# Substitutions in a minibinder against a DUF4347 protein

The target is a DUF4347 domain-containing protein from Trichocoleus.

Target sequence: MTATLQKAPAASLTFSASAASREIVFIDPAVTDYPDLVTGVRSGVEVVVLEAMADGVEQISSVLAQRHNLTAVHVVSHGSPGRVQLGTSELSLETIDRYSWELQAWAESLTNTAELLIYGCEVAKDDRGWVFVNMVHSLTGANVADSPLSRLTDSN

Starting binder: MTLEEKADYFEDEIYKNTNAVSLLIFPAERNGKLYLIAMYTDDNGDRFVGILQDDLSIKRYKLEKQ

Predicted structure:
Amino acid sequence: MTATLQKAPAASLTFSASAASREIVFIDPAVTDYPDLVTGVRSGVEVVVLEAMADGVEQISSVLAQRHNLTAVHVVSHGSPGRVQLGTSELSLETIDRYSWELQAWAESLTNTAELLIYGCEVAKDDRGWVFVNMVHSLTGANVADSPLSRLTDSN
Amino acid sequence: MTLEEKADYFEDEIYKNTNAVSLLIFPAERNGKLYLIAMYTDDNGDRFVGILQDDLSIKRYKLEKQ
Repeated sequence: MTATLQKAPAASLTFSASAASREIVFIDPAVTDYPDLVTGVRSGVEVVVLEAMADGVEQISSVLAQRHNLTAVHVVSHGSPGRVQLGTSELSLETIDRYSWELQAWAESLTNTAELLIYGCEVAKDDRGWVFVNMVHSLTGANVADSPLSRLTDSN
Repeated sequence: MTLEEKADYFEDEIYKNTNAVSLLIFPAERNGKLYLIAMYTDDNGDRFVGILQDDLSIKRYKLEKQ
């Protein structure tokens, strides 16, 4: 009787799908018609709807802590240049210092080239938006930008 | 001017003009070009963002209280 070496066959086939994308979207429920958006998100993107009555930055942080090698984090929310409304909280130039620990921890869940894409507002617009997205980039390592919804909904 | 010389100048200008009680300066890229940004609090407790311009002027934005 000899223990038979069993090769783990699935390991050799792990990348038959594109190795490209592990993507997640956070949707703030204050966004108009968010249920339609949830159904419209393209396959291959994990969908999380935030709880309206809790701090949104903390909610995102908790979910990301359980993920690894994300290539894109998408955020659908209300906002304006340098400001993102997330559940009960605001992530902005005014508040980012309060969330620096959380934002730095997001980097551990992201690839080195990950994108952080923000929808439904002009978050990167003007000097205010530019400063804000650079601070988020500095803390998270993610490439931060505004994005059109087609990035989330269009199939290819 | 080197980035270090610009940072020293930027720091000195902020302290000279505002009596800042705290100050953080960091680089930020825009359209492939590197700029310096300051976040500082003045002696009245007001918070600001400053952006060092190419002509060495400082563009300032007062932050709202939270």

Nothing here rests on measured binding; every structure and effect is predicted.

## The strands and tail facing target D127 and E94

Problem. Binder Y61, on strand 4, hydrogen-bonds to and rests against target D127. How is predicted binding affected by Y to L at position 61?

Solution. Positively, and this candidate becomes the reference. L61 lies against target D127 and R128, and binder K59 settles closer to D127. Although hydrogen bonds are lost here and at binder E29 and R30, the smaller side chain may fit better.

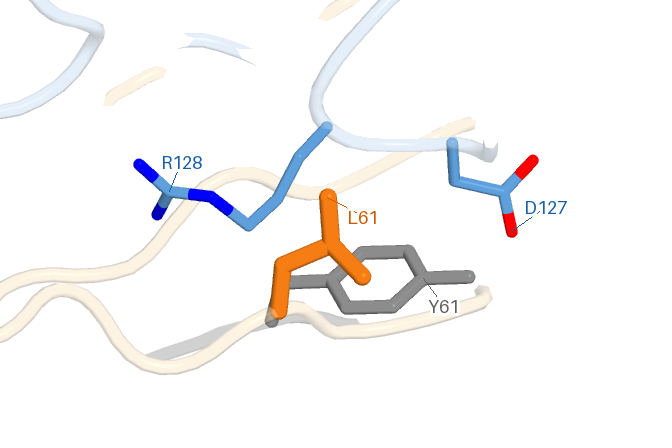
Y to L at position 61 beside target D127 and R128, with the old side chain gray, the new one orange and target residues blue. Each close-up shows one of several predicted models, with close polar atoms joined by dashes; the text follows the consensus of the predictions, so the two can differ.

Problem. Binder A28 touches target N134, while the tail's L63 and Q66 cover target L93, E94 and T95. Which way does predicted binding move with A to I at position 28, L to E at 63 and Q to M at 66?

Solution. Sharply downward. The pose shifts: I28 adds contacts with target W130 and V131, E63 pairs with target R83 but approaches the like-charged E90, and M66 loses touch. Extra bulk or misplaced charge could be responsible.

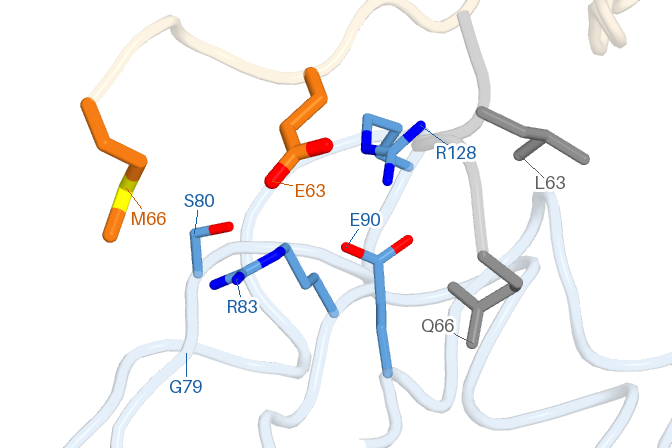
The substitutions at 63 and 66 near target R83, E90 and R128, with the old binder overlaid on the new pose.

Problem. Binder F26 rests on target M135, and I51 on target D127, W130 and V131. Do F to S at position 26 and I to L at 51 leave predicted binding intact?

Solution. No, they impair it. L51 keeps its partners, but S26 makes no lasting contact. Uncovering the hydrophobic methionine is a plausible cost.

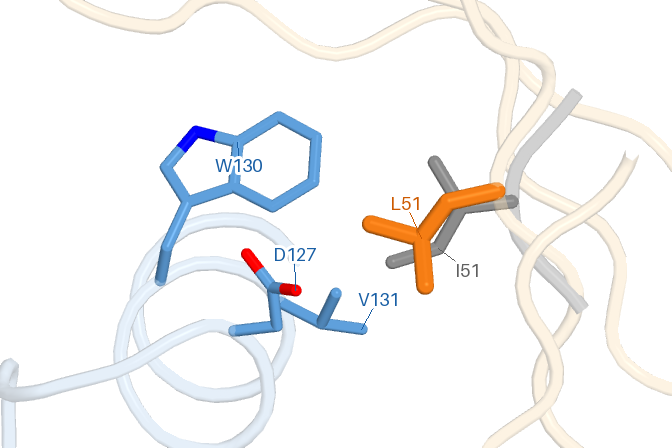
I to L at position 51 beside target D127, W130 and V131.

Problem. Binder E64 lies against target E94, sharing its charge but hydrogen-bonding to it through the backbone. With E to A at position 64, plus I to L at 51 beside target W130, would the modelled binder hold more firmly?

Solution. No, far less firmly. A64 keeps the bond and contact, while L51 retains only W130. Isoleucine's shape may matter, though neither substitution is isolated.

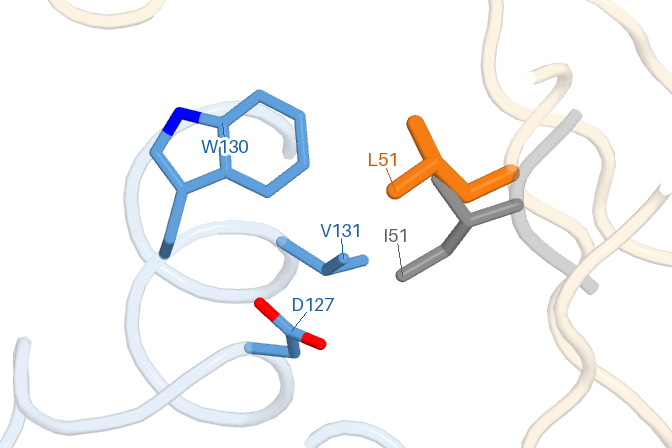
I to L at position 51 with target D127, W130 and V131.

## The middle strands and their neighbours

Problem. Binder M39, on strand 2, touches target M135. Would M to H at position 39 be expected to raise or lower binding?

Solution. Lower it, most likely. H39 still meets M135 and gains a hydrogen bond to the backbone of target L93. In these surroundings, that may not repay the cost of burying a polar ring.

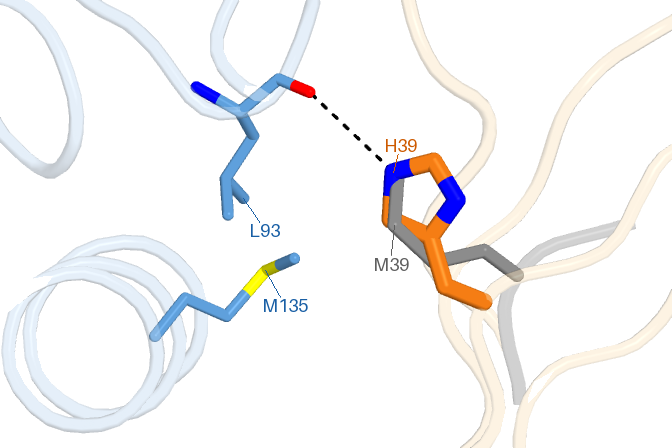
M to H at position 39 near target L93 and M135.

Problem. Binder R47, on strand 3, forms a salt bridge with target D97 and a hydrogen bond to target E94's backbone. Estimate whether R to Q at position 47 improves, impairs or maintains binding.

Solution. It likely impairs it. The shorter, neutral glutamine finds no steady partner in this candidate, so both interactions apparently go unreplaced.

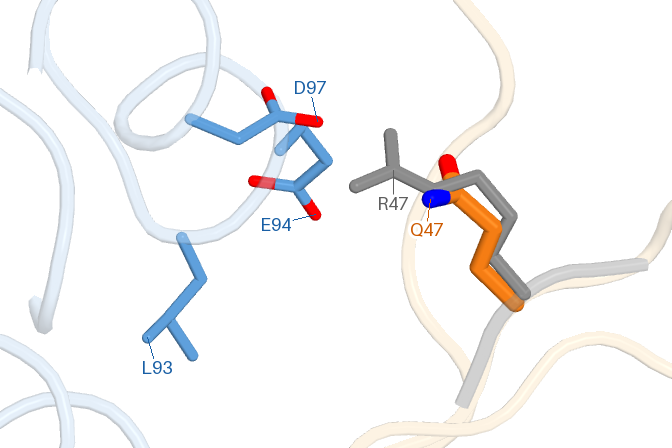
R to Q at position 47 near target L93, E94 and D97.

Problem. Binder L34, on strand 2, has no lasting target contact. How is predicted binding affected by L to I at position 34?

Solution. It isn't, really, and the reference stays. I34 also sits clear of the target, so this conservative swap probably has little to disturb.

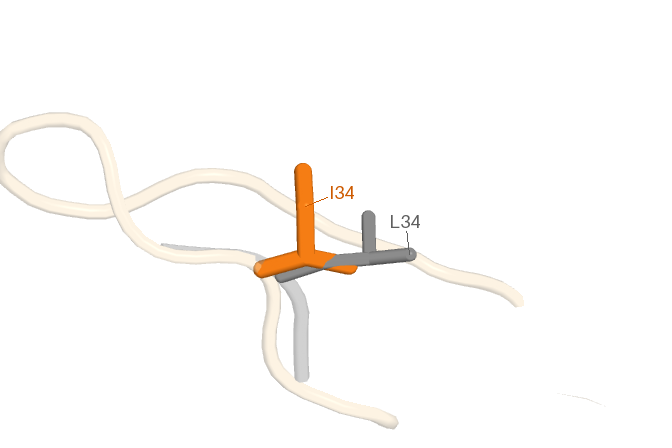
L to I at position 34, with no target residue close enough to draw.

Problem. Binder L24, on strand 1, makes no steady contact, A28 touches target N134, and M39 touches target M135. Which way does predicted binding move with L to Y at position 24, A to G at 28 and M to H at 39?

Solution. Upward, and all three enter the reference. Y24 covers target M135, S138 and L139 and hydrogen-bonds to S138. G28 only grazes the helix, while binder F26 gains target N134 and S138. H39 bonds to target L93's backbone and now also touches I96 and D97. Since histidine alone hurt, the gain probably comes from its companions or the combination.

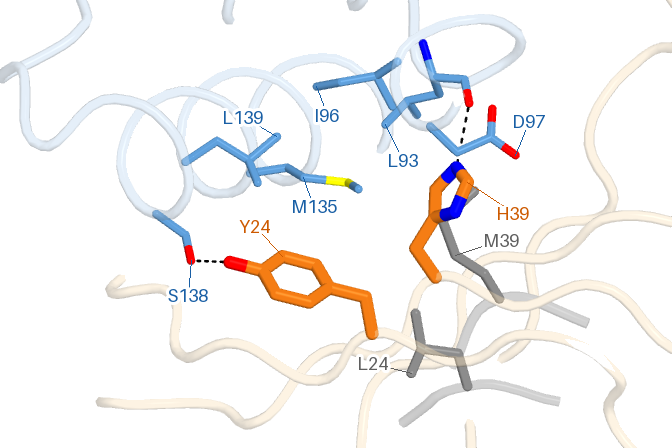
The substitutions at 24 and 39 near target L93, I96, D97, M135, S138 and L139.

## The first strand and the tail

Problem. Binder E29 makes a backbone hydrogen bond to target W130, and L63 rests on target L93 and E94. Do E to V at position 29 and L to E at 63 leave predicted binding intact?

Solution. No, they impair it severely, and no reliable pose emerges. Both candidates with E63 fare badly, suggesting that an acid is unwelcome beside target E94, although V29 may contribute.

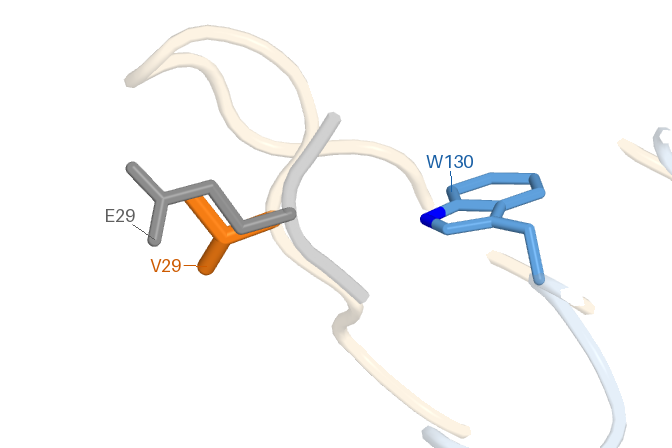
E to V at position 29 near target W130, with the candidate overlaid on the reference pose.

Problem. Binder E29, R30 and I37 surround target W130. R30 also binds target D127 and D126's backbone, and I37 touches target V131. With E to N at position 29, R to Q at 30 and I to Y at 37, would the modelled binder hold more firmly?

Solution. No, much less firmly. N29 and Y37 hydrogen-bond to target N134, but Q30 lacks the salt bridge, Y37 leaves W130, and binder Y24 loses target M135 and S138. The new bonds seem poor compensation.

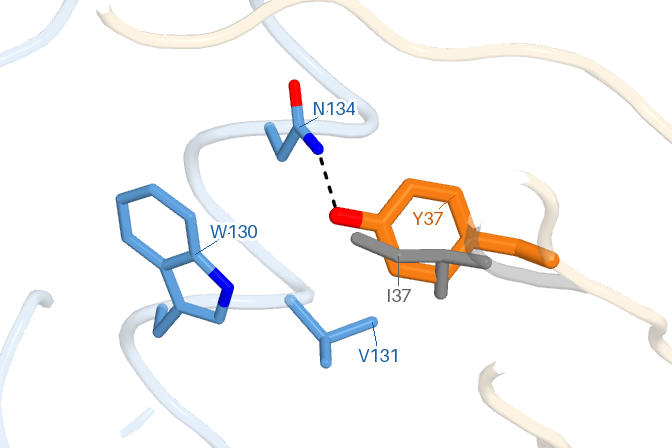
I to Y at position 37 near target W130, V131 and N134.

Problem. Binder Y24 hydrogen-bonds to target S138, L63 touches target L93 and E94, and Q66 brushes target E94 and T95. Would Y to F at position 24, L to I at 63 and Q to N at 66 be expected to raise or lower binding?

Solution. Lower it, most likely. F24 keeps its packing but has no hydroxyl for S138. I63 touches only L93, N66 turns to target D97 and R98, and binder E64 loses its backbone bond. Either lost bond could matter.

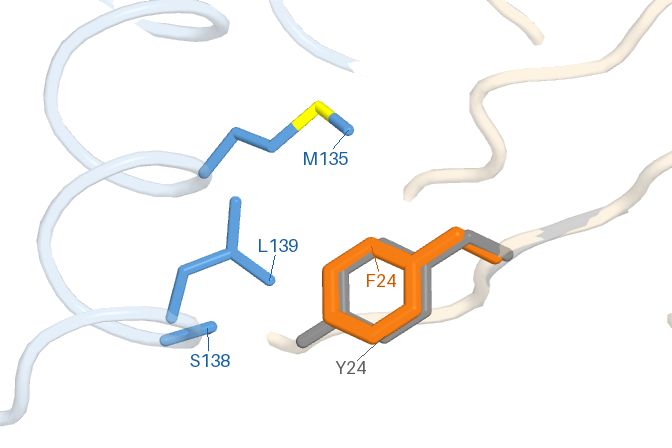
Y to F at position 24 beside target M135, S138 and L139.

Problem. Binder Y24 covers target M135, S138 and L139, while R30 and K59 form salt bridges with target D127. Estimate whether Y to T at position 24, R to W at 30 and K to S at 59 improve, impair or maintain binding.

Solution. They likely impair it greatly. The candidate cannot be placed with confidence, plausibly because it gives up an aromatic contact and both of D127's positive partners together.

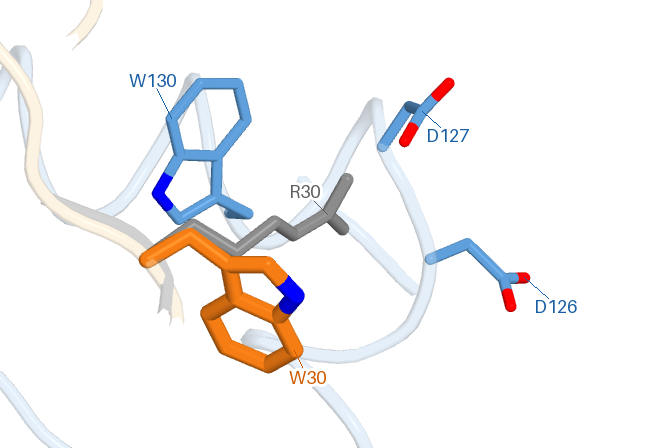
R to W at position 30 near target D126, D127 and W130, with the candidate overlaid on the reference pose.

Problem. Binder F26 lies against target N134, M135 and S138. How is predicted binding affected by F to Y at position 26?

Solution. Negatively. Y26 keeps only M135, and binder Y24 trades target S138 and L139 for a bond to D97. The added hydroxyl seems to disrupt how both rings sit on the helix.

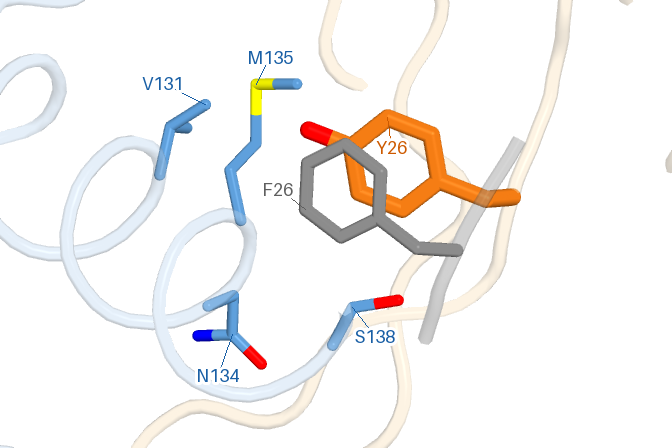
F to Y at position 26 near target V131, N134, M135 and S138.

Problem. Binder E29 and E64 make backbone hydrogen bonds to target W130 and E94, respectively. Which way does predicted binding move with E to S at position 29 and E to L at 64?

Solution. Steeply downward. L64 keeps its bond, but S29 bonds to target N134 instead, and binder Y24 and F26 lose packing around target S138. Strand 1 may be slipping along the helix.

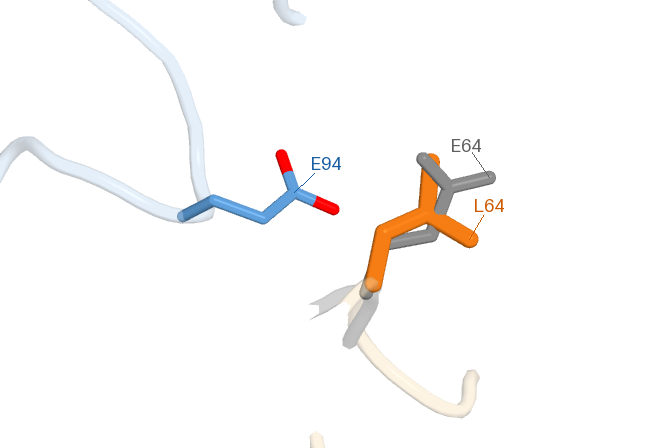
E to L at position 64 beside target E94.

## Around target L93 and E94

Problem. Binder L34 sits clear of the target, and R47 binds target D97 and E94's backbone. Do L to I at position 34 and R to Q at 47 leave predicted binding intact?

Solution. Yes, and they improve it, giving a new reference. I34 still makes no contact, but Q47 now rests on E94 and bonds to its backbone. Neither substitution helped alone earlier. The changed surroundings, including binder H39, may suit glutamine, though the contacts do not fully explain the gain.

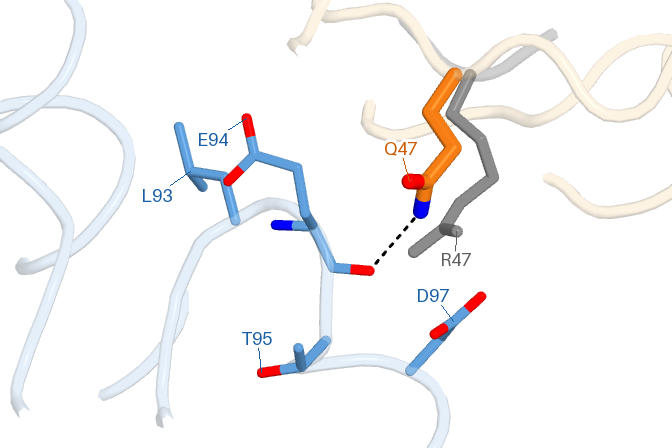
R to Q at position 47 near target L93, E94, T95 and D97.

Problem. Binder Y24 bonds to target S138, and E64's backbone bonds to target E94. With Y to P at position 24 and E to P at 64, would the modelled binder hold more firmly?

Solution. No, far less firmly. P24 loses touch with the target, and P64 meets E94 without the bond. Proline lacks a backbone NH and distorts strands, so both sites probably suffer.

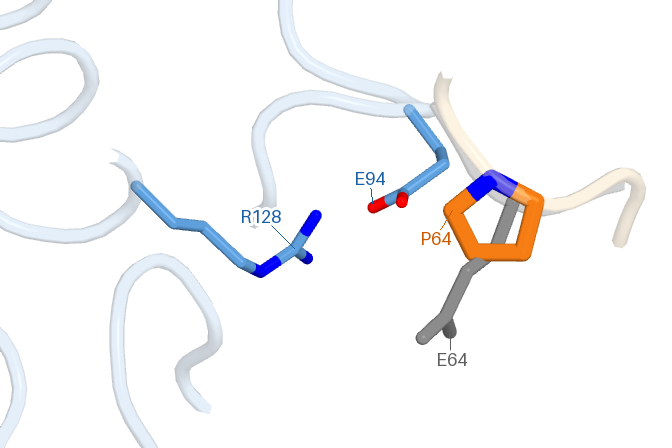
E to P at position 64 near target E94 and R128.

Problem. Binder Y35 rests on target W130, and E64 lies near the like-charged target E94. Would Y to H at position 35 and E to Q at 64 be expected to raise or lower binding?

Solution. Neither; it likely stays about level, and the reference stands. H35 still meets W130, and Q64 keeps the backbone bond. Removing the charge clash brings no evident gain, so it may cost little.

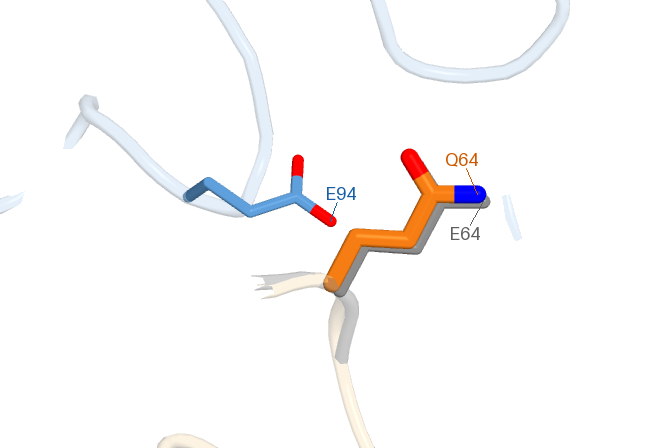
E to Q at position 64 beside target E94.

Problem. Binder G28 skims target W130 and N134, while H39 bonds to target L93's backbone and touches I96 and M135. Estimate whether G to V at position 28 and H to F at 39 improve, impair or maintain binding.

Solution. They likely impair it greatly. V28 presses on N134, F39 touches L93 and M135 with no hydrogen bond, and binder Y24 loses target M135 and S138. As with isoleucine, a branched residue at 28 may prop the sheet off the helix, though F39 could share the blame.

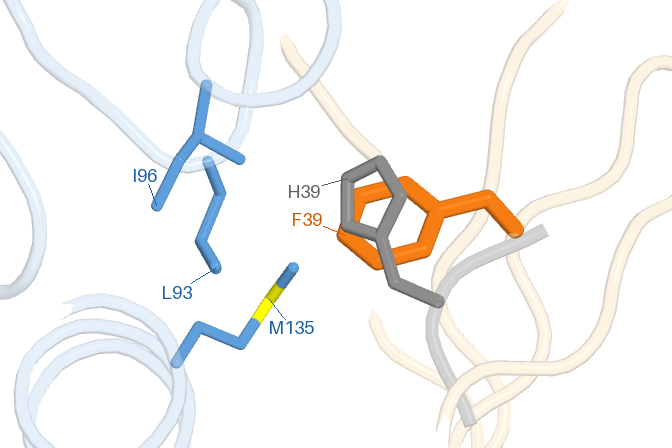
H to F at position 39 near target L93, I96 and M135.

## The interface as a whole

The best design carries Y24, G28, I34, H39, Q47 and L61. It has a confident pose and is predicted to bind far better than the start.

Final binder: MTLEEKADYFEDEIYKNTNAVSLYIFPGERNGKIYLIAHYTDDNGDQFVGILQDDLSIKRLKLEKQ

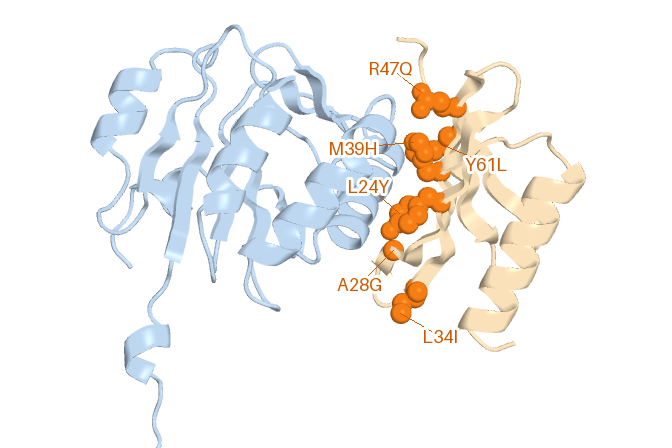
The final complex, with the target pale blue, the binder pale orange and side chains that differ from the start as orange spheres.

The predictions favor a sheet lying close against the target helix from D127 to L139. Binder Y24 and F26 supply aromatic cover around target M135 and S138, with a hydroxyl suiting 24 but not 26. Position 28 does best small. Binder I37, V49 and I51 cover target W130 and V131, helped by a ring at 35, while positive R30 and K59 pair with target D127. Leucine is preferred to tyrosine at 61, although it makes no steady contact in the final model.

Around target L93 and E94, the predictions favor L63 and hydrogen bonds from H39, Q47 and the backbone at 64. H39 and Q47 appear in improved candidates only alongside other substitutions. They disfavor branched bulk at 28, leucine at 51, an acid at 63, proline at 24 or 64, and replacing E29 or R30, although each of these was tried only in combination.